Client: The target is bacterial 6-carboxy-5,6,7,8-tetrahydropterin synthase.

Target sequence: MYGLKTESSFDAAHFLTDYHGKCENLHGHRWRVVAILATDELQEAGTCKDMVMDFGEFKRILRALTEELDHSFIVEEGSLKPQTMKCLEEEGFTLSVMPFRTTAENLARYFWQRLDEAGVPVMVVEVYETPNNCAIYERGRN

Starting minibinder sequence: GRTRITQELKNGSRRTALIEPDDNGNAEAVVIPRRRRGARKLTEEEEEEDEREFEELAEKAIEKFPESVREKAREAFREAMEEYRARRR

Co-folded model of the target and the binder:
């Protein structure tokens, strides 16, 4: 099995609904997203011969995905009153609305799914909300 | 000077092109999708129409770049679209 690994970071605020602790308050992280690709076979022809995929292309895709969330407030859909969302938008803040509670685990799955849907042969995504601790989402065994 | 172009497809999904001059007077680009949950599959004709529209959007955005980098930006966008199509096959 052959692999590539790269990472990209973004700065974003969030909170966890119904956490009953400090994370229920609005706060921010420098999120670090590590993506690991894996394939059983390398490309057989063309510019990418003997590669998993073009490393530059891989890096640009991951950077583009993290930049979509960079300097934004990541908000679980339905977690704030509609008037609060409207006021935040009217102030010119960038909101990134998610259909899930914004845990590191759900963000790892989110980036995994976005990479997969972009056609990247992603095996594992790790999301660090702090320097030493990450959540992991990996390709299922089918 | 980076430019972001987002297109809504005929099935409600989206795609974004990022086109950016680099420090060497060249340009780079990438195209990424964002699938709408439950989106139907596009027909071949819809894909061709959406691609023509995306090319028009990209050309309008590239025309705002300095003249010296426009052709490089067009080339980068074409390569990014080819990469995008290849990844989705």
């Amino acid at each position: 099995m052959y692999g590539l690994k790269t990472e990209s970071s973004f700065d974003a605020a969030h909170f966890l609904t119904d956490y009953h602790g400090k994370c229920e308050n609005l706060h921010g992280h420098r999120w670090r997203v590590v993506a690991i690709l894996a394939t059983d076979e390398l490309q057989e022809a063309g510019t990418c011969k003997d590669m998993v995929m073009d490393f530059g292309e891989f890096k640009r895709i991951l950077r583009a995905l993290t930049e979509e969330l960079d300097h934004s407030f990541i908000v679980e859909e339905g977690s704030l009153k509609p008037q609060t969302m409207k006021c935040l938008e009217e102030e010119g803040f960038t909101l990134s609305v998610m259909p899930f509670r914004t845990t590191a685990e759900n963000l790892a799955r989110y980036f995994w799914q976005r990479l997969d849907e972009a056609g990247v042969p992603v095996m594992v995504v790790e999301v660090y909300e702090t320097p030493n601790n990450c959540a992991i989402y990996e390709r299922g065994r089918n | 000077g980076r430019t972001r172009i987002t297109q809504e497809l005929k099935n409600g999904s989206r795609r974004t092109a990022l086109i950016e001059p680099d420090d060497n007077g060249n340009a780079e680009a990438v195209v990424i999708p964002r699938r709408r949950r439950g989106a139907r599959k596009l027909t071949e004709e819809e894909e061709e129409e959406d691609e023509r529209e995306f090319e028009e959007l990209a050309e309008k955005a590239i025309e705002k770049f300095p003249e010296s980098v426009r052709e490089k930006a067009r080339e980068a966008f074409r390569e990014a679209m080819e990469e995008y199509r290849a990844r989705r096959r």

Consultant: Every structure and outcome here is a computed prediction, and none is measured.

Client: Does the E83N variant hold on to the target more tightly?

Consultant: Seemingly yes; its predicted grip tightens. In the binder's second helix, E83 forms a salt bridge with target R60 but also presses against the like-charged target E57. Neutral asparagine keeps the E57 contact, probably without the repulsion, while binder E28 takes over the pairing with R60. This variant becomes the incumbent, the best design so far and the base for further mutations.

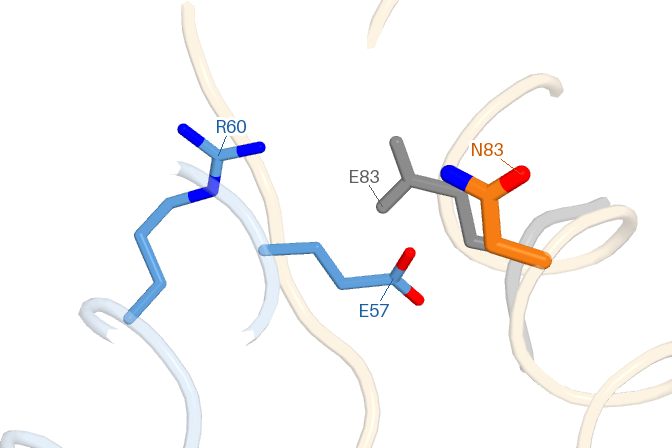
E83N beside target E57 and R60, with the old side chain gray, the new one orange and target residues blue. Only one of the repeated predictions is pictured each time, with dashes for its possible hydrogen bonds; the text counts only contacts that most of the models share.

Client: If the binder carried A29F+N83E, would its binding get stronger?

Consultant: No, it is predicted to weaken greatly. Binder position 29, in the third strand, only grazes target R60 as either alanine or phenylalanine. Glutamate at 83 puts a negative charge back beside target E57. That repulsion plausibly contributes, but its cost cannot be separated from that of the bulky ring.

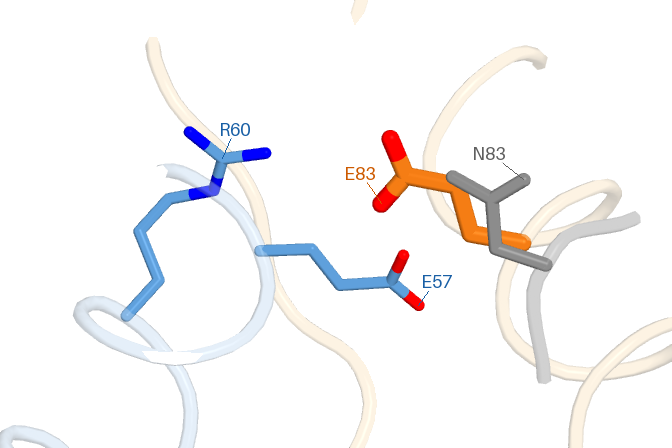
N83E with target E57 and R60.

Client: Does E28Q+P33Y sacrifice binding strength?

Consultant: Yes, much of the predicted strength goes, and no reliable bound arrangement emerges. In the incumbent's third strand, E28 pairs with target R60, while P33 rests on target E117 and A118 and makes a backbone hydrogen bond to target R114. Glutamine removes the charge, and tyrosine replaces a compact, rigid residue with a large one. Either could be responsible.

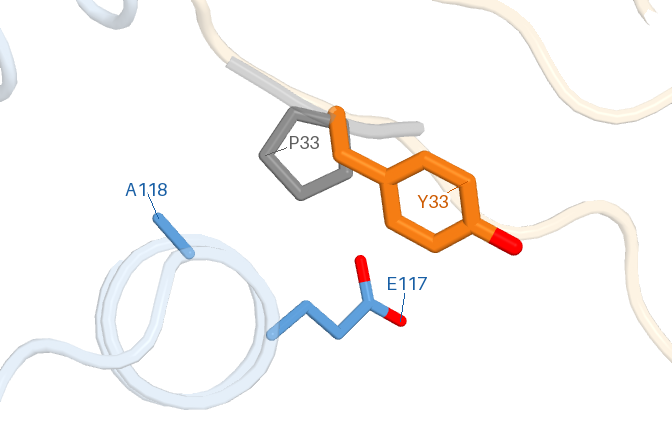
P33Y with target E117 and A118.

Client: Is this binder improved by V30M+R34Y?

Consultant: It appears not; modelled binding worsens sharply, and the variant cannot be placed with confidence. On the incumbent's third strand, V30 sits against target R60 and I61. Binder R34 forms a salt bridge with target E68, hydrogen-bonds to target Y110 and lies against target R114. Methionine may be too long, or tyrosine a poor substitute for a flexible cation.

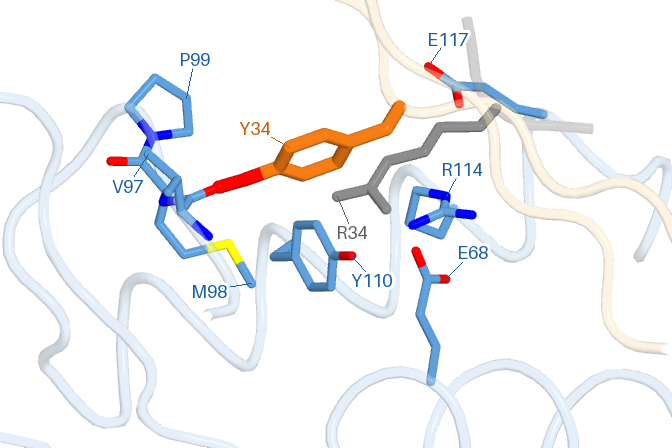
R34Y with target residues including E68, Y110, R114 and E117.

Client: Does the E28W+R87Q variant grip the target more tightly?

Consultant: Seemingly not; its predicted grip loosens greatly, leaving its position uncertain. In the incumbent's second helix, R87 pairs with target E57, touches target I61 and G119, and hydrogen-bonds to the backbone of target A118. Glutamine has neither arginine's reach nor its charge, and tryptophan at 28 cannot form the salt bridge to target R60. Both losses may matter.

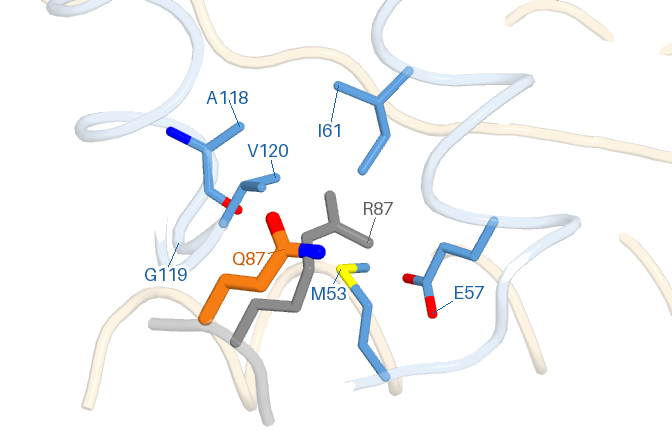
R87Q laid onto the incumbent's pose, near target E57, I61, A118 and G119.

Client: If the binder carried R34E, would it bind more strongly?

Consultant: No, binding is expected to weaken instead. Glutamate gives up arginine's contacts with target E68, Y110 and R114 and merely brushes target E117. Binder I32 also loses touch with target A64. Although an acid might seem a good partner for R114, the acidic E68 and E117 probably make this patch unwelcoming to it.

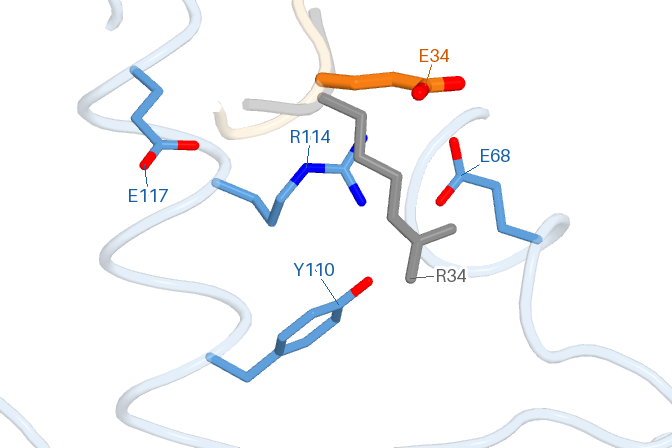
R34E with target E68, Y110, R114 and E117.

Client: Does N11D+N83L cost binding strength?

Consultant: Yes, predicted strength is sacrificed. Binder loop position 11 has no lasting target contact either way. Leucine at 83 lies against target D54 and E57, an acidic setting that may suit a polar amide better. Elsewhere, binder E28 switches from target R60 to R63, and binder R34 gains a salt bridge to target E117. Binder I32 leaves target A64, and binder P33 loses its hydrogen bond to target R114. The interface seems to shift, though neither mutation can be blamed alone.

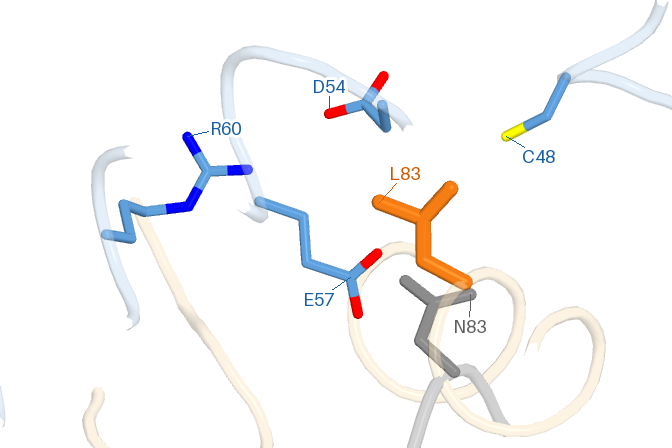
N83L with target C48, D54, E57 and R60.

Client: Is the binder improved by I32R+R87I?

Consultant: It appears not; computed binding is far worse, with no dependable pose. The incumbent's I32, in the third strand, covers the nonpolar target residues I61 and A64, where a charge would probably be costly to bury. Isoleucine at 87, meanwhile, cannot reproduce arginine's bonds to target E57 and the A118 backbone. Both positions look mismatched.

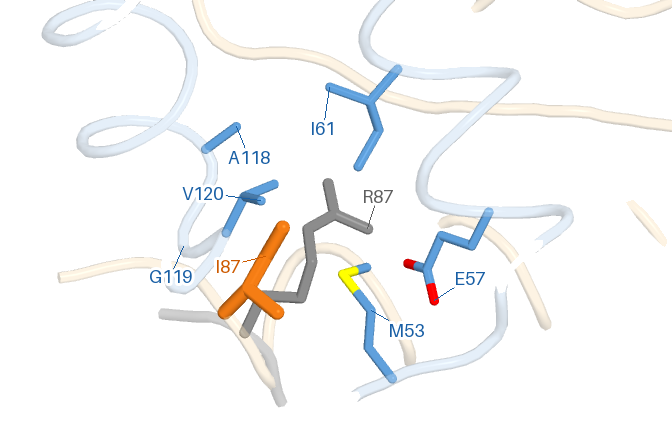
R87I overlaid on the incumbent's pose, near target E57, I61, A118 and G119.

Client: Does the Y84K+R87E variant hold on more tightly?

Consultant: Seemingly not; the modelled grip is far looser, and no convincing complex forms. Glutamate at 87 would face target E57 with a like charge where arginine offers an opposite one. Binder Y84, on the same helix, makes no stable target contact, but replacing it could disturb the binder's own packing.

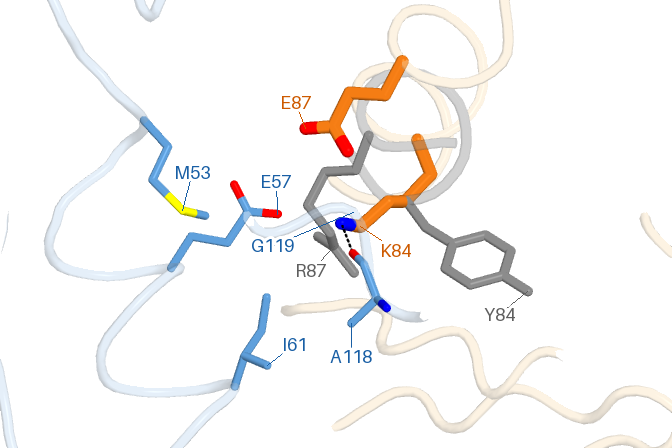
Y84K+R87E with target M53, E57, I61, A118 and G119.

Client: If the binder carried F65Y, would its binding get stronger?

Consultant: No, predicted binding stays about the same. This binder loop position makes no persistent contact with the target as either residue, so the added hydroxyl apparently has nothing there to engage. The incumbent keeps F65.

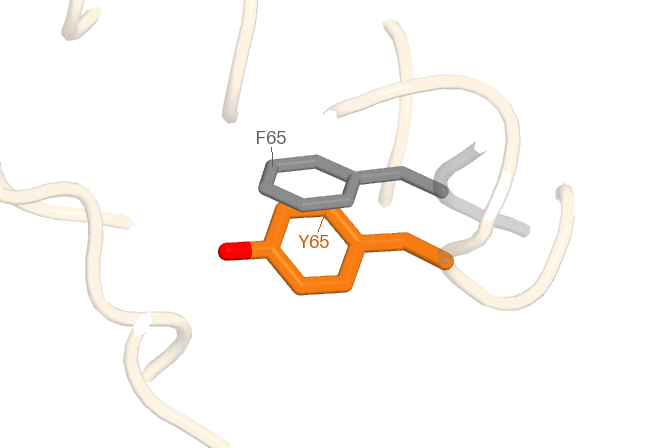
F65Y, with no target residue near enough to draw.

Client: Does A29E sacrifice binding strength?

Consultant: Yes, the predicted loss is large, and the binder's placement becomes unreliable. Binder A29 only skims target R60, so its contacts do not explain this. Since side chains alternate sides along a strand, it may point into the binder, between the target-facing E28 and V30. A need for something small there would also fit the earlier variant containing A29F.

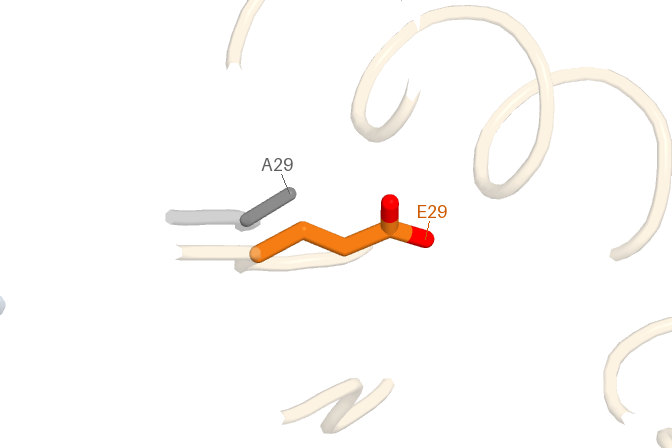
A29E, with no target residue within drawing range.

Client: Is this binder improved by I32P+R35L?

Consultant: It appears not; predicted binding worsens greatly, with no trustworthy pose. Proline would give up isoleucine's fit against target I61 and A64, and its missing backbone NH could disrupt the strand. Binder R35, in the following loop, has only a glancing contact with target E117. That makes I32P the likelier cause, though it is not isolated.

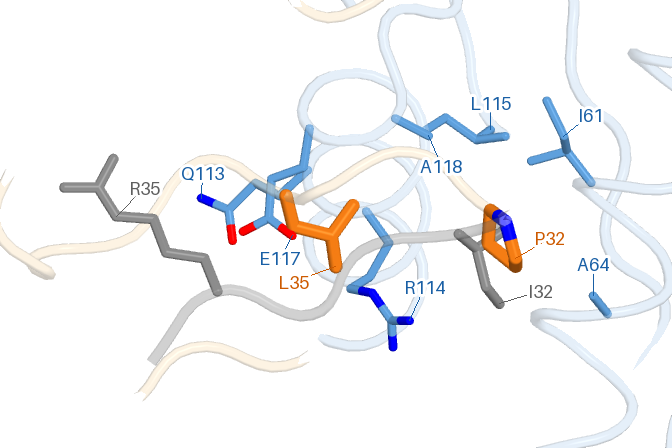
I32P+R35L laid onto the incumbent's pose, near target I61, A64, R114 and E117.

Client: Does the R34K+K64E variant hold the target more tightly?

Consultant: Seemingly yes; the computed grip is firmer. Lysine at 34 still lies against the like-charged target R114, but loses the salt bridge to target E68 and the hydrogen bond to target Y110, so those bonds appear dispensable. Binder position 64, in the first helix, has no regular target contact before or after. The contacts do not account for the gain, and both mutations pass into the new incumbent together.

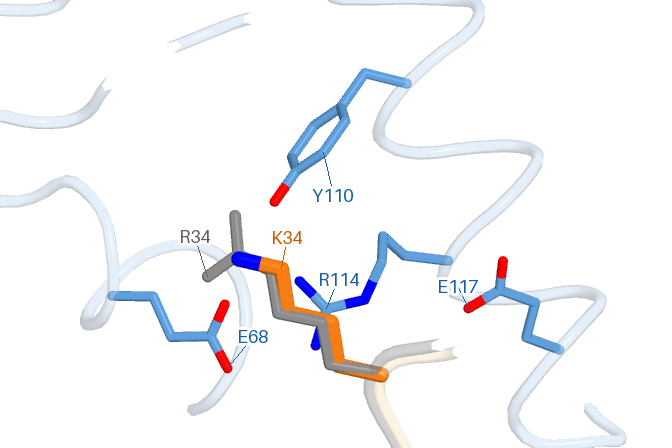
R34K with target E68, Y110, R114 and E117.

Client: If the binder carried R4M+R15L, would it bind more strongly?

Consultant: Yes, binding is predicted to get stronger. In the binder's first strand, R4 has no settled target contact, whereas methionine lies against target E67 and E68, presumably along the carbon portions of their side chains. Position 15, in the second strand, stays out of the interface. Binder R87 loses close packing with target E57 and G119 but keeps its salt bridge. The methionine contact is a plausible reason for the gain, although R15L may contribute. The incumbent takes both.

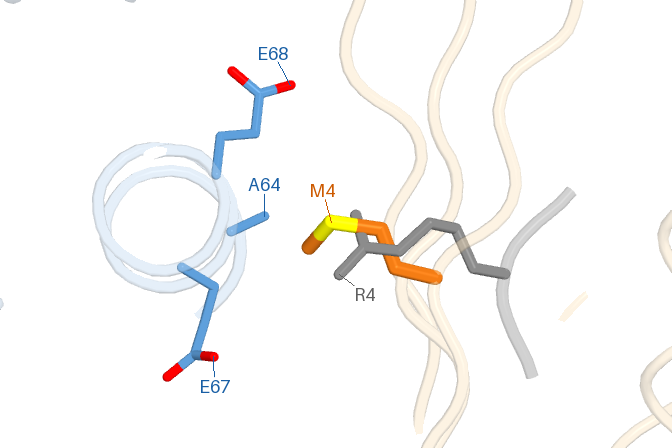
R4M with target A64, E67 and E68.

Client: Does E44P sacrifice binding strength?

Consultant: No, predicted strength is roughly preserved. Neither residue at this position in the binder's first helix engages the target consistently. Binder R87 regains its packing against target E57 without any clear benefit, and the incumbent keeps E44.

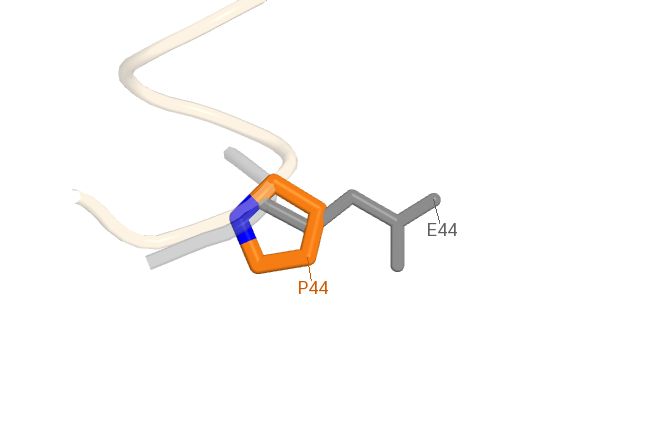
E44P, with no target residue close enough to show.

Client: Is the binder improved by V30F+I32T?

Consultant: It appears not; modelled binding is far worse, and no credible bound structure emerges. Between them, binder V30 and I32 cover R60, I61, A64 and L65 on a target helix. Phenylalanine may overcrowd that surface, while threonine offers less nonpolar bulk and adds a hydroxyl. Their effects cannot be separated.

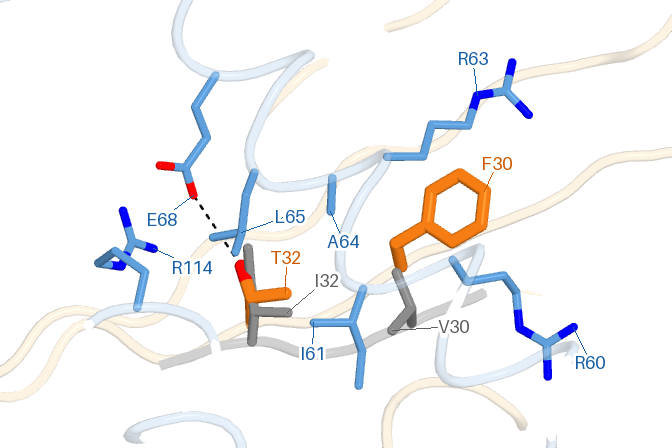
V30F+I32T with target residues including R60, I61, A64 and L65.

Client: Which design comes out best overall?

Consultant: The incumbent carrying R4M+R15L+R34K+K64E+E83N. It is predicted to bind far better than the starting design, and its interface is modelled with confidence.

Its sequence: GRTMITQELKNGSRLTALIEPDDNGNAEAVVIPKRRRGARKLTEEEEEEDEREFEELAEKAIEEFPESVREKAREAFREAMENYRARRR

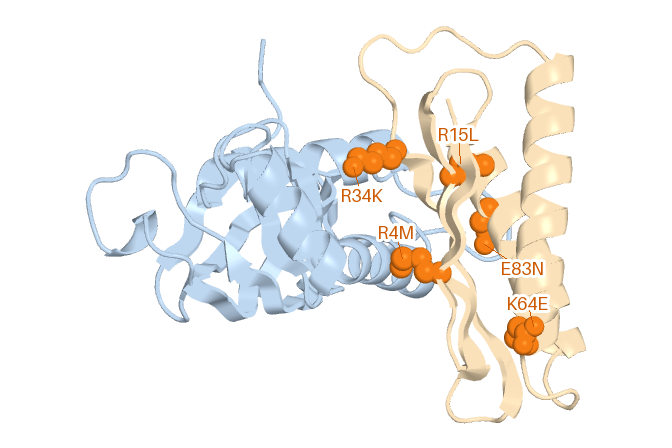
The final complex, with the target pale blue, the binder pale orange and side chains that differ from the start as orange spheres.

Client: What does this target want from a binder?

Consultant: The predictions favor a nonpolar center, with binder V30, I32 and L18 covering target I61, A64 and L65, and binder M4 extending the contact to target E67 and E68. Around it they favor complementary charges: binder R2 with target E67, binder E20 with target R63, binder E28 with target R60, and binder R87 with target E57. That long arginine also reaches the target's A118 backbone, while binder P33 and R35 make backbone hydrogen bonds to target R114 and E117, respectively. Binder position 83 does best with neutral, polar asparagine, 34 with a flexible cation, and 29 with small alanine.

The predictions argue against acids at binder positions 29, 34 and 83. They also disfavor larger residues at 30 and 33, polar residues or proline at 32, and replacing E28 or R87, though those warnings come from paired mutations and are less certain for any single position.